User: The target is hemerythrin from Pseudomonadota: MTSTAKKSNQQTESGKPQEATKLLRADHKLVSTLFAQYESSRSKEKRKALVEQICQELTIHAQIEEEVFYPKVQEALKDHELVPEAKVEHETLKHLIAQLDVGEPGEEEFDAKVKVLSEYVKHHVREEQTEIFPKVQSSKLDLQELGAELAQRKEELMEQSGKK

The starting nanobody, numbered sequentially along its chain, is: EVQLVESGGGVVQPGGSLRLSCAASGFTSSIVFDYWYRQAAGIERELIATIIGDDIAHYVDSVKGRFTISRDNSENTMYLQMNSLRAEDTGLYYCARIDLSESLPKYWGQGTLVTVSS

Predicted starting complex, target first:
């Protein structure tokens, strides 16, 4: 009877977007969960669907960081080190994602590429969470406002992806 | 027993070239994430280039076209070829590595000094 356990649209259970670092951590956690599901699954069809979802989630995540998050962080912190490093790591991630456009789960080379991607994502996420996020959380940035901007841009990118 | 050792730093004129080496020992994985960083006085360490294996390399904008990271697939040595050096390239250059078989800790070399001055 009660289908009220959820939400309405974009707004979360509290009715407002999460602050920026919580939104980004939620993306990190989702991807980690998807990689774990990939490793535990024996179904080639499920593994293929998981890789496609992982790559889509990473692509959108990187794009909102590059378009919205990083510019604000770089300006607010006067950062010349952490954001440039993260952007170079994003270029590497995009290269790894593109390599998974060919081949199938179960092929030795494909599975190795998924493993490399998984480990590189873990490294990238750890550096963001331990180096960038603490400085952002101690800055004067309005994290609620930045979170709303990230959520809106993410929704737009998800709609563009879904229309295709 | 894991070790990274840089070499090849020195004093060079603007427009000149240097080649840095990073010799690695004690690592067991065939897939590693290798890095070159630099640190100018009074500034935090900055990434300048990455390489995964021997064929996926990326650079920060300030060094693109001037620097080349590479790795000898048989020698556990990576290199940074630095051309068209500028005064702002002066700093202490570090190599770093993440070994997939070890997961997480980034290993660092001791650094090699590059001074670009007229």
């Amino acid at each position: 009877m009660t289908s009220t356990a959820k939400k309405s649209n974009q707004q979360t259970e509290s009715g407002k977007p999460q602050e920026a670092t919580k939104l980004l951590r939620a993306d990190h956690k989702l991807v980690s969960t998807l990689f774990a599901q990939y490793e535990s699954s024996r179904s080639k069809e499920k593994r293929k669907a998981l890789v496609e979802q992982i790559c889509q989630e990473l692509t959108i995540h990187a794009q909102i960081e590059e378009e919205v998050f990083y510019p604000k962080v770089q300006e607010a912190l006067k950062d010349h080190e952490l954001v440039p490093e993260a952007k170079v790591e994003h270029e590497t991630l995009k290269h790894l994602i593109a390599q998974l456009d060919v081949g199938e789960p179960g092929e030795e080379e494909f599975d190795a590429k998924v493993k490399v991607l998984s480990e590189y994502v873990k490294h990238h996420v750890r550096e963001e969470q331990t180096e960038i996020f603490p400085k952002v959380q101690s800055s004067k940035l309005d994290l609620q406002e930045l979170g709303a901007e990230l959520a809106q841009r993410k929704e737009e990118l998800m709609e563009q992806s879904g229309k295709k | 027993e894991v070790q990274l050792v840089e070499s090849g730093g020195g004093v060079v004129q603007p427009g000149g070239s240097l080649r840095l080496s990073c010799a690695a020992s004690g690592f067991t994985s065939s897939i590693v994430f290798d890095y070159w960083y630099r640190q100018a006085a009074g500034i935090e360490r900055e990434l300048i280039a990455t390489i995964i294996g021997d064929d996926i390399a990326h650079y920060v904008d300030s060094v693109k076209g001037r620097f080349t990271i590479s790795r000898d697939n048989s020698e556990n040595t990576m290199y940074l070829q630095m051309n068209s050096l500028r005064a702002e390239d002066t700093g202490l250059y570090y190599c770093a590595r993440i070994d997939l078989s070890e997961s997480l800790p980034k290993y660092w070399g001791q650094g090699t000094l590059v001074t670009v001055s007229s």

Expert: Every structure and binding outcome here comes from computation, not measurement.

User: Assume A57T is introduced into the nanobody. Is binding predicted to drop?

Expert: Yes, it is predicted to drop. Ala57 in CDR2 has no consistent contact with the target, and the threonine variant cannot be placed reliably, so contacts do not explain the loss. The starting design remains the parent sequence, on which the next substitutions are made.

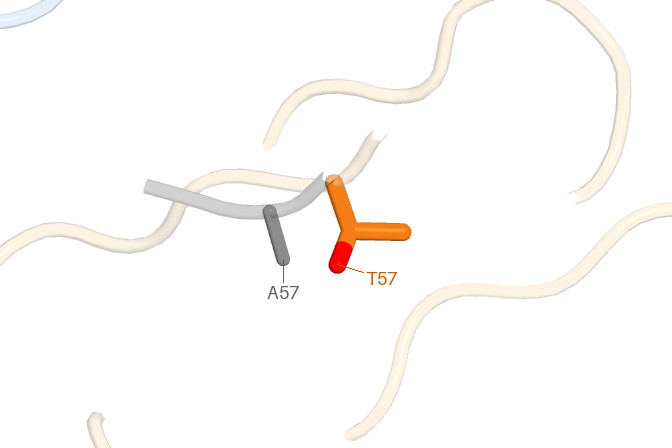
A57T is shown with the old side chain gray and the new one orange; target residues, blue in close-ups, are too distant to appear here. Dashes in these pictures mark polar contacts in a single prediction; a bond that most other predictions lack is treated as absent in the text.

User: Are H58A, S103G and L104F together expected to enhance or reduce affinity?

Expert: They are expected to enhance it greatly, and this variant becomes the parent sequence. In CDR2, His58 lies against the target's Glu91 and Thr92, while Ala58 keeps only Glu91. Nearby, the binder's Ile56 gains contact with target Gln99, and the backbone of Ala57 gains a hydrogen bond to target His95. A smaller side chain may let CDR2 settle closer to the helix.

In CDR3, Gly103 grazes target Arg126, where serine had no lasting contact. Phe104 rests on target Lys122 and His123, where leucine only brushed Arg126. This variant alone cannot assign credit among the three substitutions.

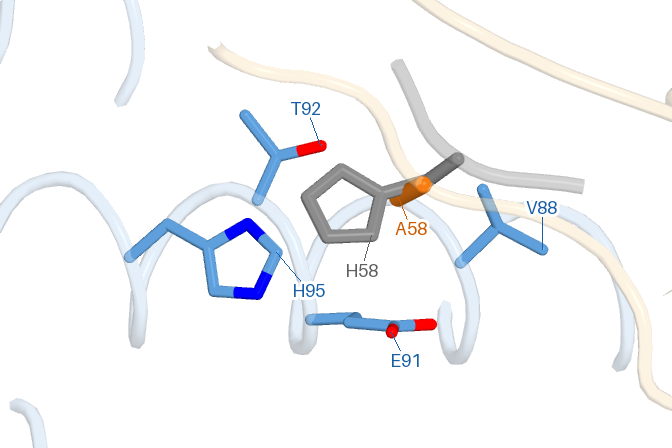
H58A is shown with target residues Val88, Glu91, Thr92 and His95.

User: Suppose I31M is present. Would the nanobody become a poorer binder?

Expert: Yes, it is predicted to be poorer. Both side chains at this CDR1 position touch target Val116, but two hydrogen bonds disappear elsewhere: binder Thr50 to target Thr92, and the Ala57 backbone to target His95. The longer, more flexible methionine may shift how the nanobody sits. Ile31 stays.

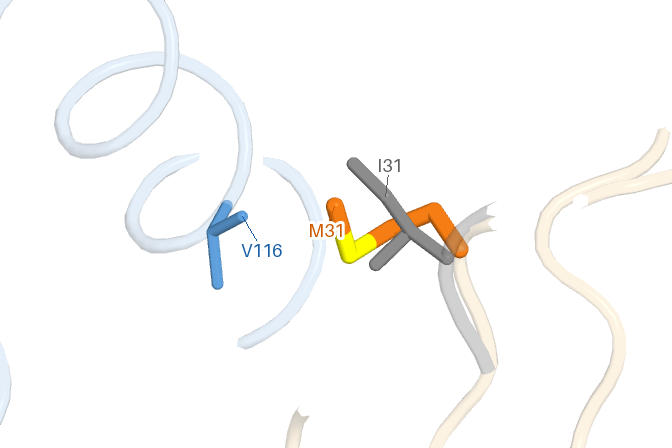
I31M is shown beside target Val116.

User: Is binding gained or reduced with T50M, I52L and Y59D?

Expert: Predicted binding is sharply reduced, so none is kept. In the parent's CDR2, Thr50 hydrogen-bonds to target Thr92, Ile52 sits against target Thr92 and Tyr120, and Tyr59 skims target Val88. The variant has no dependable bound arrangement. Losing threonine's hydroxyl, reshaping a hydrophobic contact or adding negative charge near an acidic helix could each contribute.

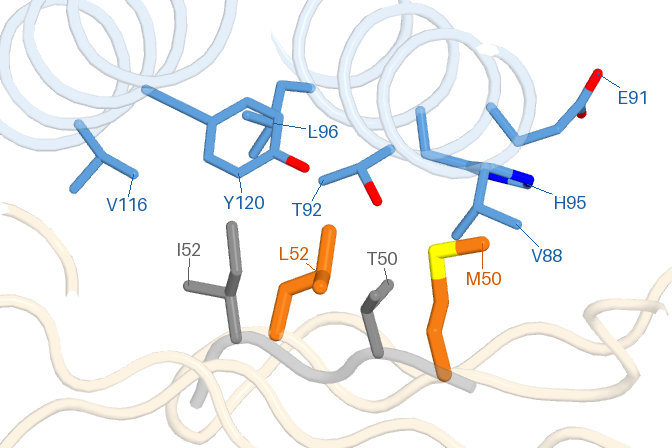
I52L and T50M are shown with target residues including Val88, Thr92, Leu96 and Tyr120.

User: If A58L is introduced, is binding predicted to drop?

Expert: Yes, it is predicted to drop steeply. Alanine touches only target Glu91, whereas leucine also reaches Val88, Thr92 and His95. Elsewhere, binder Phe33 trades target Glu119 for Thr92 and Val116, and binder Leu100 picks up Val116. The hydrogen bonds from binder Tyr35 to target His123 and from Thr50 to target Thr92 are lost. Leucine's bulk seems to push the interface into a less favorable arrangement despite the added contacts. Ala58 stays.

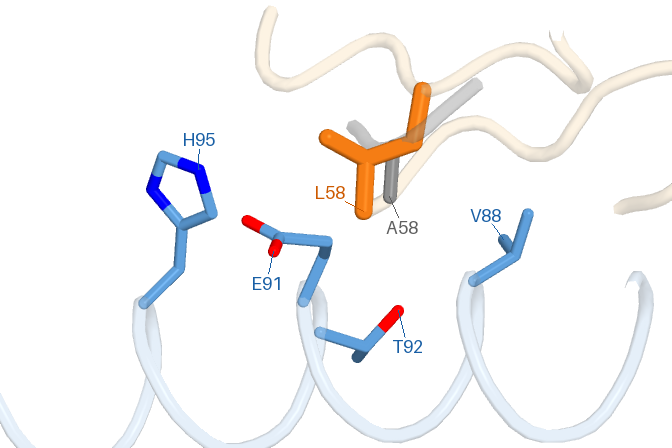
A58L is shown with target Val88, Glu91, Thr92 and His95.

User: Is A58H expected to be affinity-enhancing or affinity-reducing?

Expert: It is expected to be strongly reducing. Alanine's fit against target Glu91 gives way to a complex that cannot be modelled with confidence. Because this restores the original histidine while retaining Gly103 and Phe104, it shows that the parent's predicted advantage depends on Ala58, which is kept.

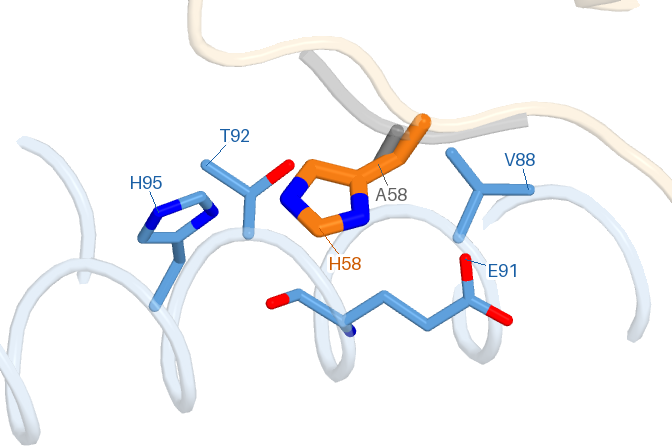
A58H is shown near target Val88, Glu91, Thr92 and His95.

User: Suppose the nanobody carries D55E. Would it bind more poorly?

Expert: No, it is predicted to bind about as well as before. Either acidic side chain at this CDR2 position only grazes target Gln99, which may be why extra length matters little. The bond from binder Thr50 to target Thr92 disappears without evident cost. The parent sequence is unchanged.

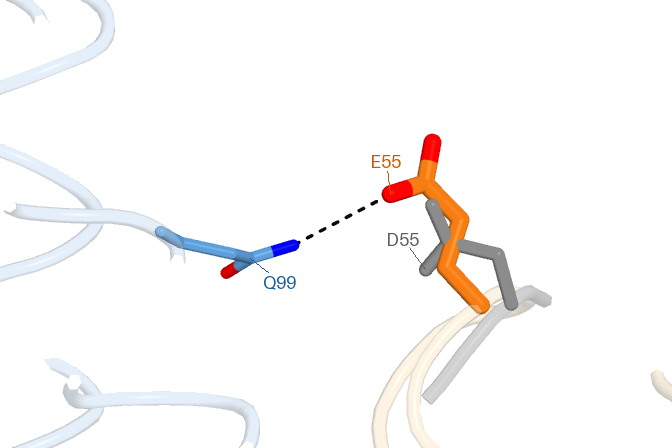
D55E is shown beside target Gln99.

User: Is binding gained or reduced with Y35S, I52Y and I98S?

Expert: It is greatly reduced in the prediction, and all three are dropped. In the parent, Tyr35 in CDR1 hydrogen-bonds to target His123, Ile98 in CDR3 leans on that same histidine, and Ile52 meets target Thr92 and Tyr120. The variant's placement is uncertain. The serines are probably too short to reach His123, and tyrosine may crowd position 52, but these effects cannot be separated.

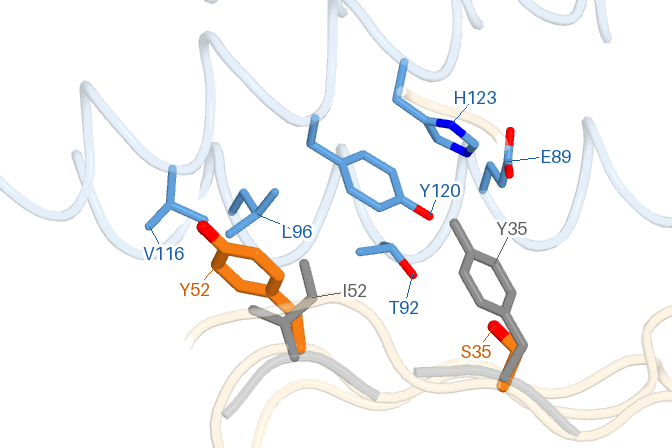
I52Y and Y35S are laid onto the parent's pose, with target residues including Thr92, Tyr120 and His123.

User: Assume F33R, G103L and F104L are introduced. Is binding predicted to fall?

Expert: Yes, it is predicted to fall a long way, so the parent sequence stands. Phe33 in CDR1 lies against target Glu119, Tyr120 and His123. Gly103 brushes target Arg126, and Phe104 covers target Lys122 and His123. No reliable complex emerges for the variant. Putting a charged arginine where an aromatic ring is packed is a plausible cause, though the CDR3 substitutions could also matter.

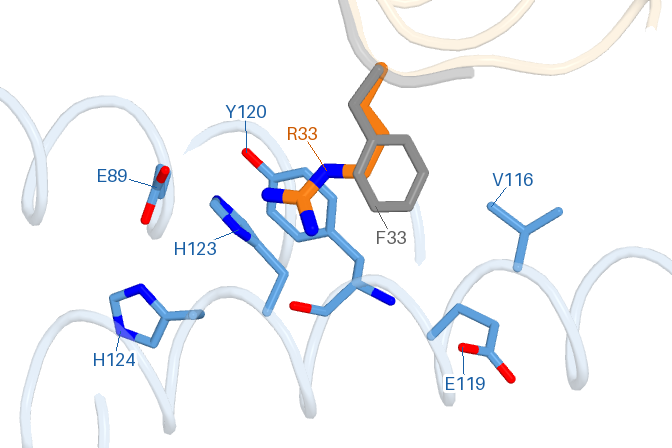
F33R is laid onto the parent's pose, with target residues including Glu119, Tyr120 and His123.

User: Is I52Q expected to enhance or reduce affinity?

Expert: It is expected to reduce it greatly. Isoleucine contacts target Thr92 and Tyr120, while glutamine touches Val116 instead. Binder Phe33 also loses target Glu119, and the Ala57 backbone loses its bond to target His95. A polar amide appears ill suited to this largely hydrophobic patch between helices. Ile52 stays.

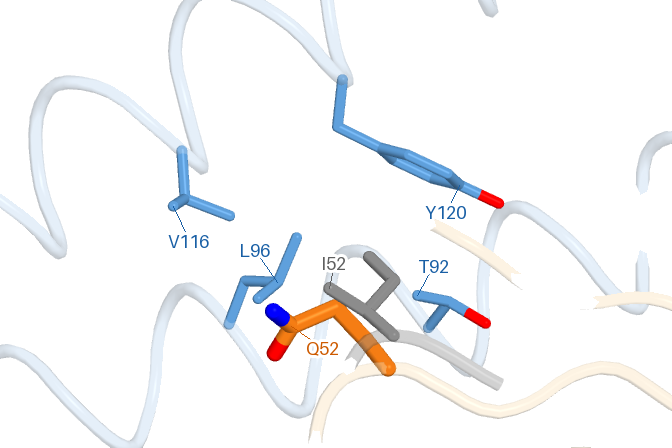
I52Q is shown with target Thr92, Leu96, Val116 and Tyr120.

User: With A58N present, would this be a poorer binder?

Expert: Yes, the prediction is a poorer one. Asparagine keeps alanine's contact with target Glu91 and adds a hydrogen bond to Thr92. However, binder Ile56 loses target Gln99, and the Ala57 backbone bond to target His95 goes too. The new bond apparently fails to make up for disturbing the neighbors, and Ala58 is retained.

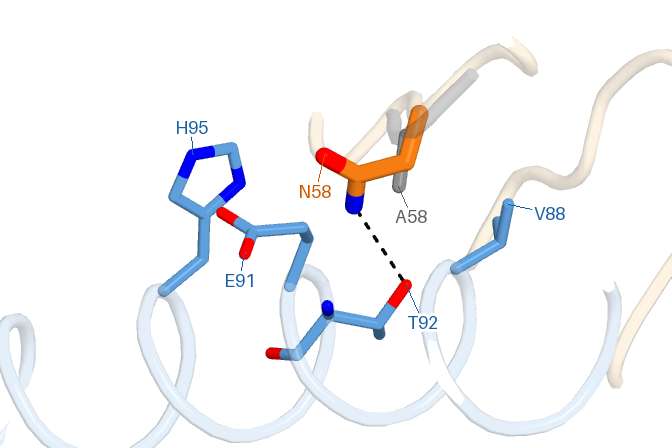
A58N is shown with target Val88, Glu91, Thr92 and His95.

User: Is binding gained or reduced with Y35T, I56M and G103N?

Expert: Computed binding is heavily reduced, and none carries forward. The parent's Tyr35 bonds to target His123, Ile56 nestles against target His95, Leu96 and Gln99, and Gly103 skims target Arg126. The variant is placed too uncertainly to read its contacts. Threonine probably lacks tyrosine's reach, but no single substitution can be blamed.

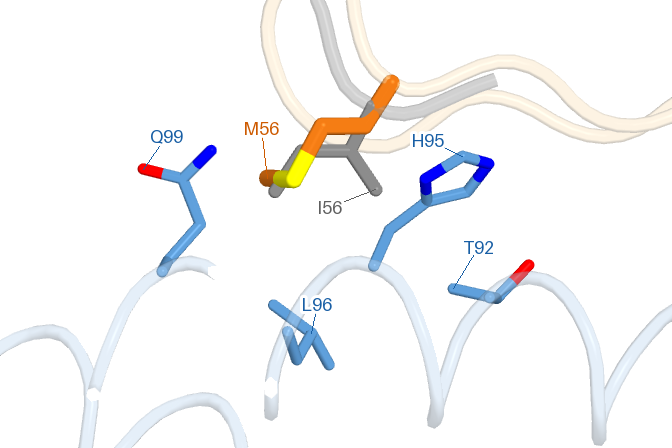
I56M is shown with target Thr92, His95, Leu96 and Gln99.

User: Assume I52P, I56V and G103L are made. Is binding predicted to drop?

Expert: Yes, a large drop is predicted, leaving the parent sequence in place. The two isoleucines together cover target Thr92, His95, Leu96, Gln99 and Tyr120, while Gly103 just reaches target Arg126. The variant yields no trustworthy bound structure. Proline may distort CDR2, valine offers less hydrophobic surface, and leucine may restrict a CDR3 shape that glycine allows.

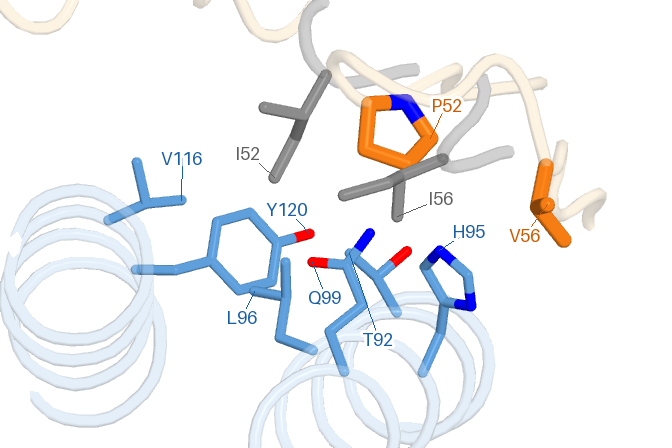
I56V and I52P are shown with target residues including Thr92, His95, Leu96 and Tyr120.

User: Is A58G expected to be affinity-enhancing or affinity-reducing?

Expert: It is expected to be reducing. Glycine gives up the contact with target Glu91 and only brushes Val88 and Thr92, while the Ala57 backbone bond to target His95 is lost. Alanine stays: its methyl group may supply packing and backbone stability without the crowding of asparagine, leucine or histidine.

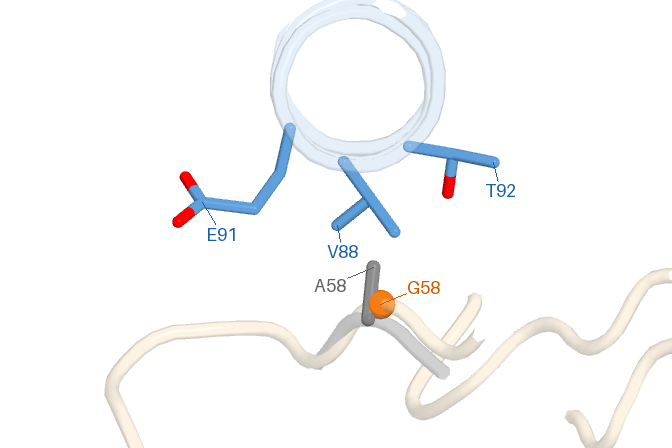
A58G is shown with target Val88, Glu91 and Thr92.

User: Suppose F104L is present. Would the nanobody become a poorer binder?

Expert: No, it is predicted to be a better one, and this variant becomes the parent sequence. Leucine keeps phenylalanine's contacts with target Lys122 and His123, and its backbone gains a hydrogen bond to Arg126, although binder Thr50 loses its bond to target Thr92. The smaller side chain may let CDR3 approach Arg126 more closely. This suggests that the earlier loss with F33R, G103L and F104L involves one or both of the other substitutions.

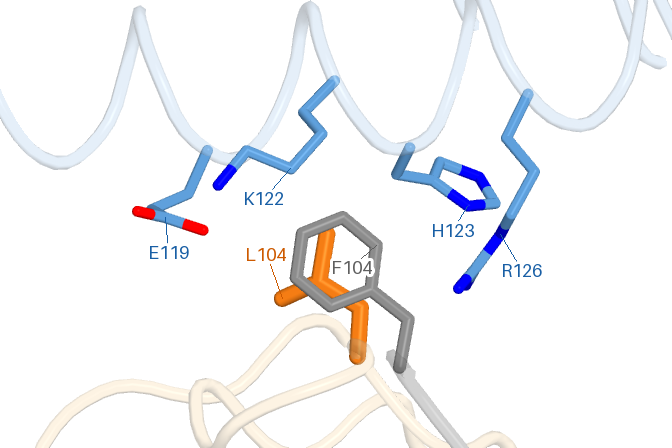
F104L is shown with target Glu119, Lys122, His123 and Arg126.

User: Which design is best overall, and what does this target want from a binder?

Expert: The best carries H58A and S103G, with position 104 back to its original leucine. It has a confidently modelled interface and is predicted to bind far better than the start: EVQLVESGGGVVQPGGSLRLSCAASGFTSSIVFDYWYRQAAGIERELIATIIGDDIAAYVDSVKGRFTISRDNSENTMYLQMNSLRAEDTGLYYCARIDLSEGLPKYWGQGTLVTVSS

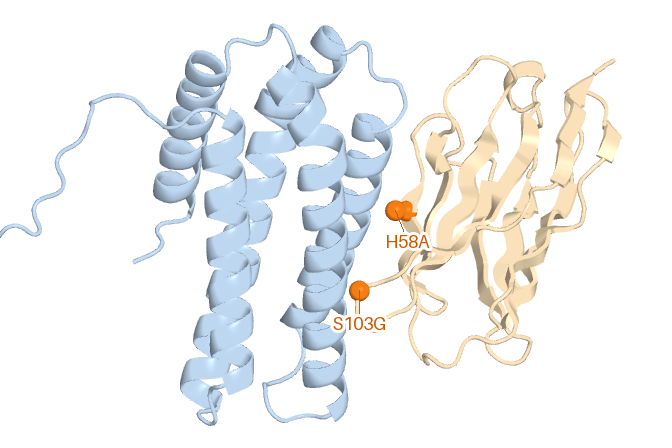
The whole complex is shown with the target pale blue, the binder pale orange and side chains differing from the start as orange spheres.

The predictions favor compact, nonpolar CDR2 side chains against the target's helices. The clearest preferences are alanine at 58 and isoleucine at 52, which meets target Thr92, Leu96, Val116 and Tyr120. Elsewhere, they favor isoleucine over methionine at 31 and leucine over phenylalanine at 104.

Other binder positions appear to carry the interface but are changed only in combination. Ile56 contacts target His95, Leu96 and Gln99, and aromatic Phe33 covers target Glu119 and Tyr120. Tyr35 and Ile98 hold target His123, and the Gly103 backbone bonds to target Arg126. The binder's Lys64 and Lys106, never varied, form salt bridges with target glutamates.

The predictions argue against enlarging or removing the side chain at 58, placing a polar amide at 52, and adding local contacts at the expense of the surrounding fit.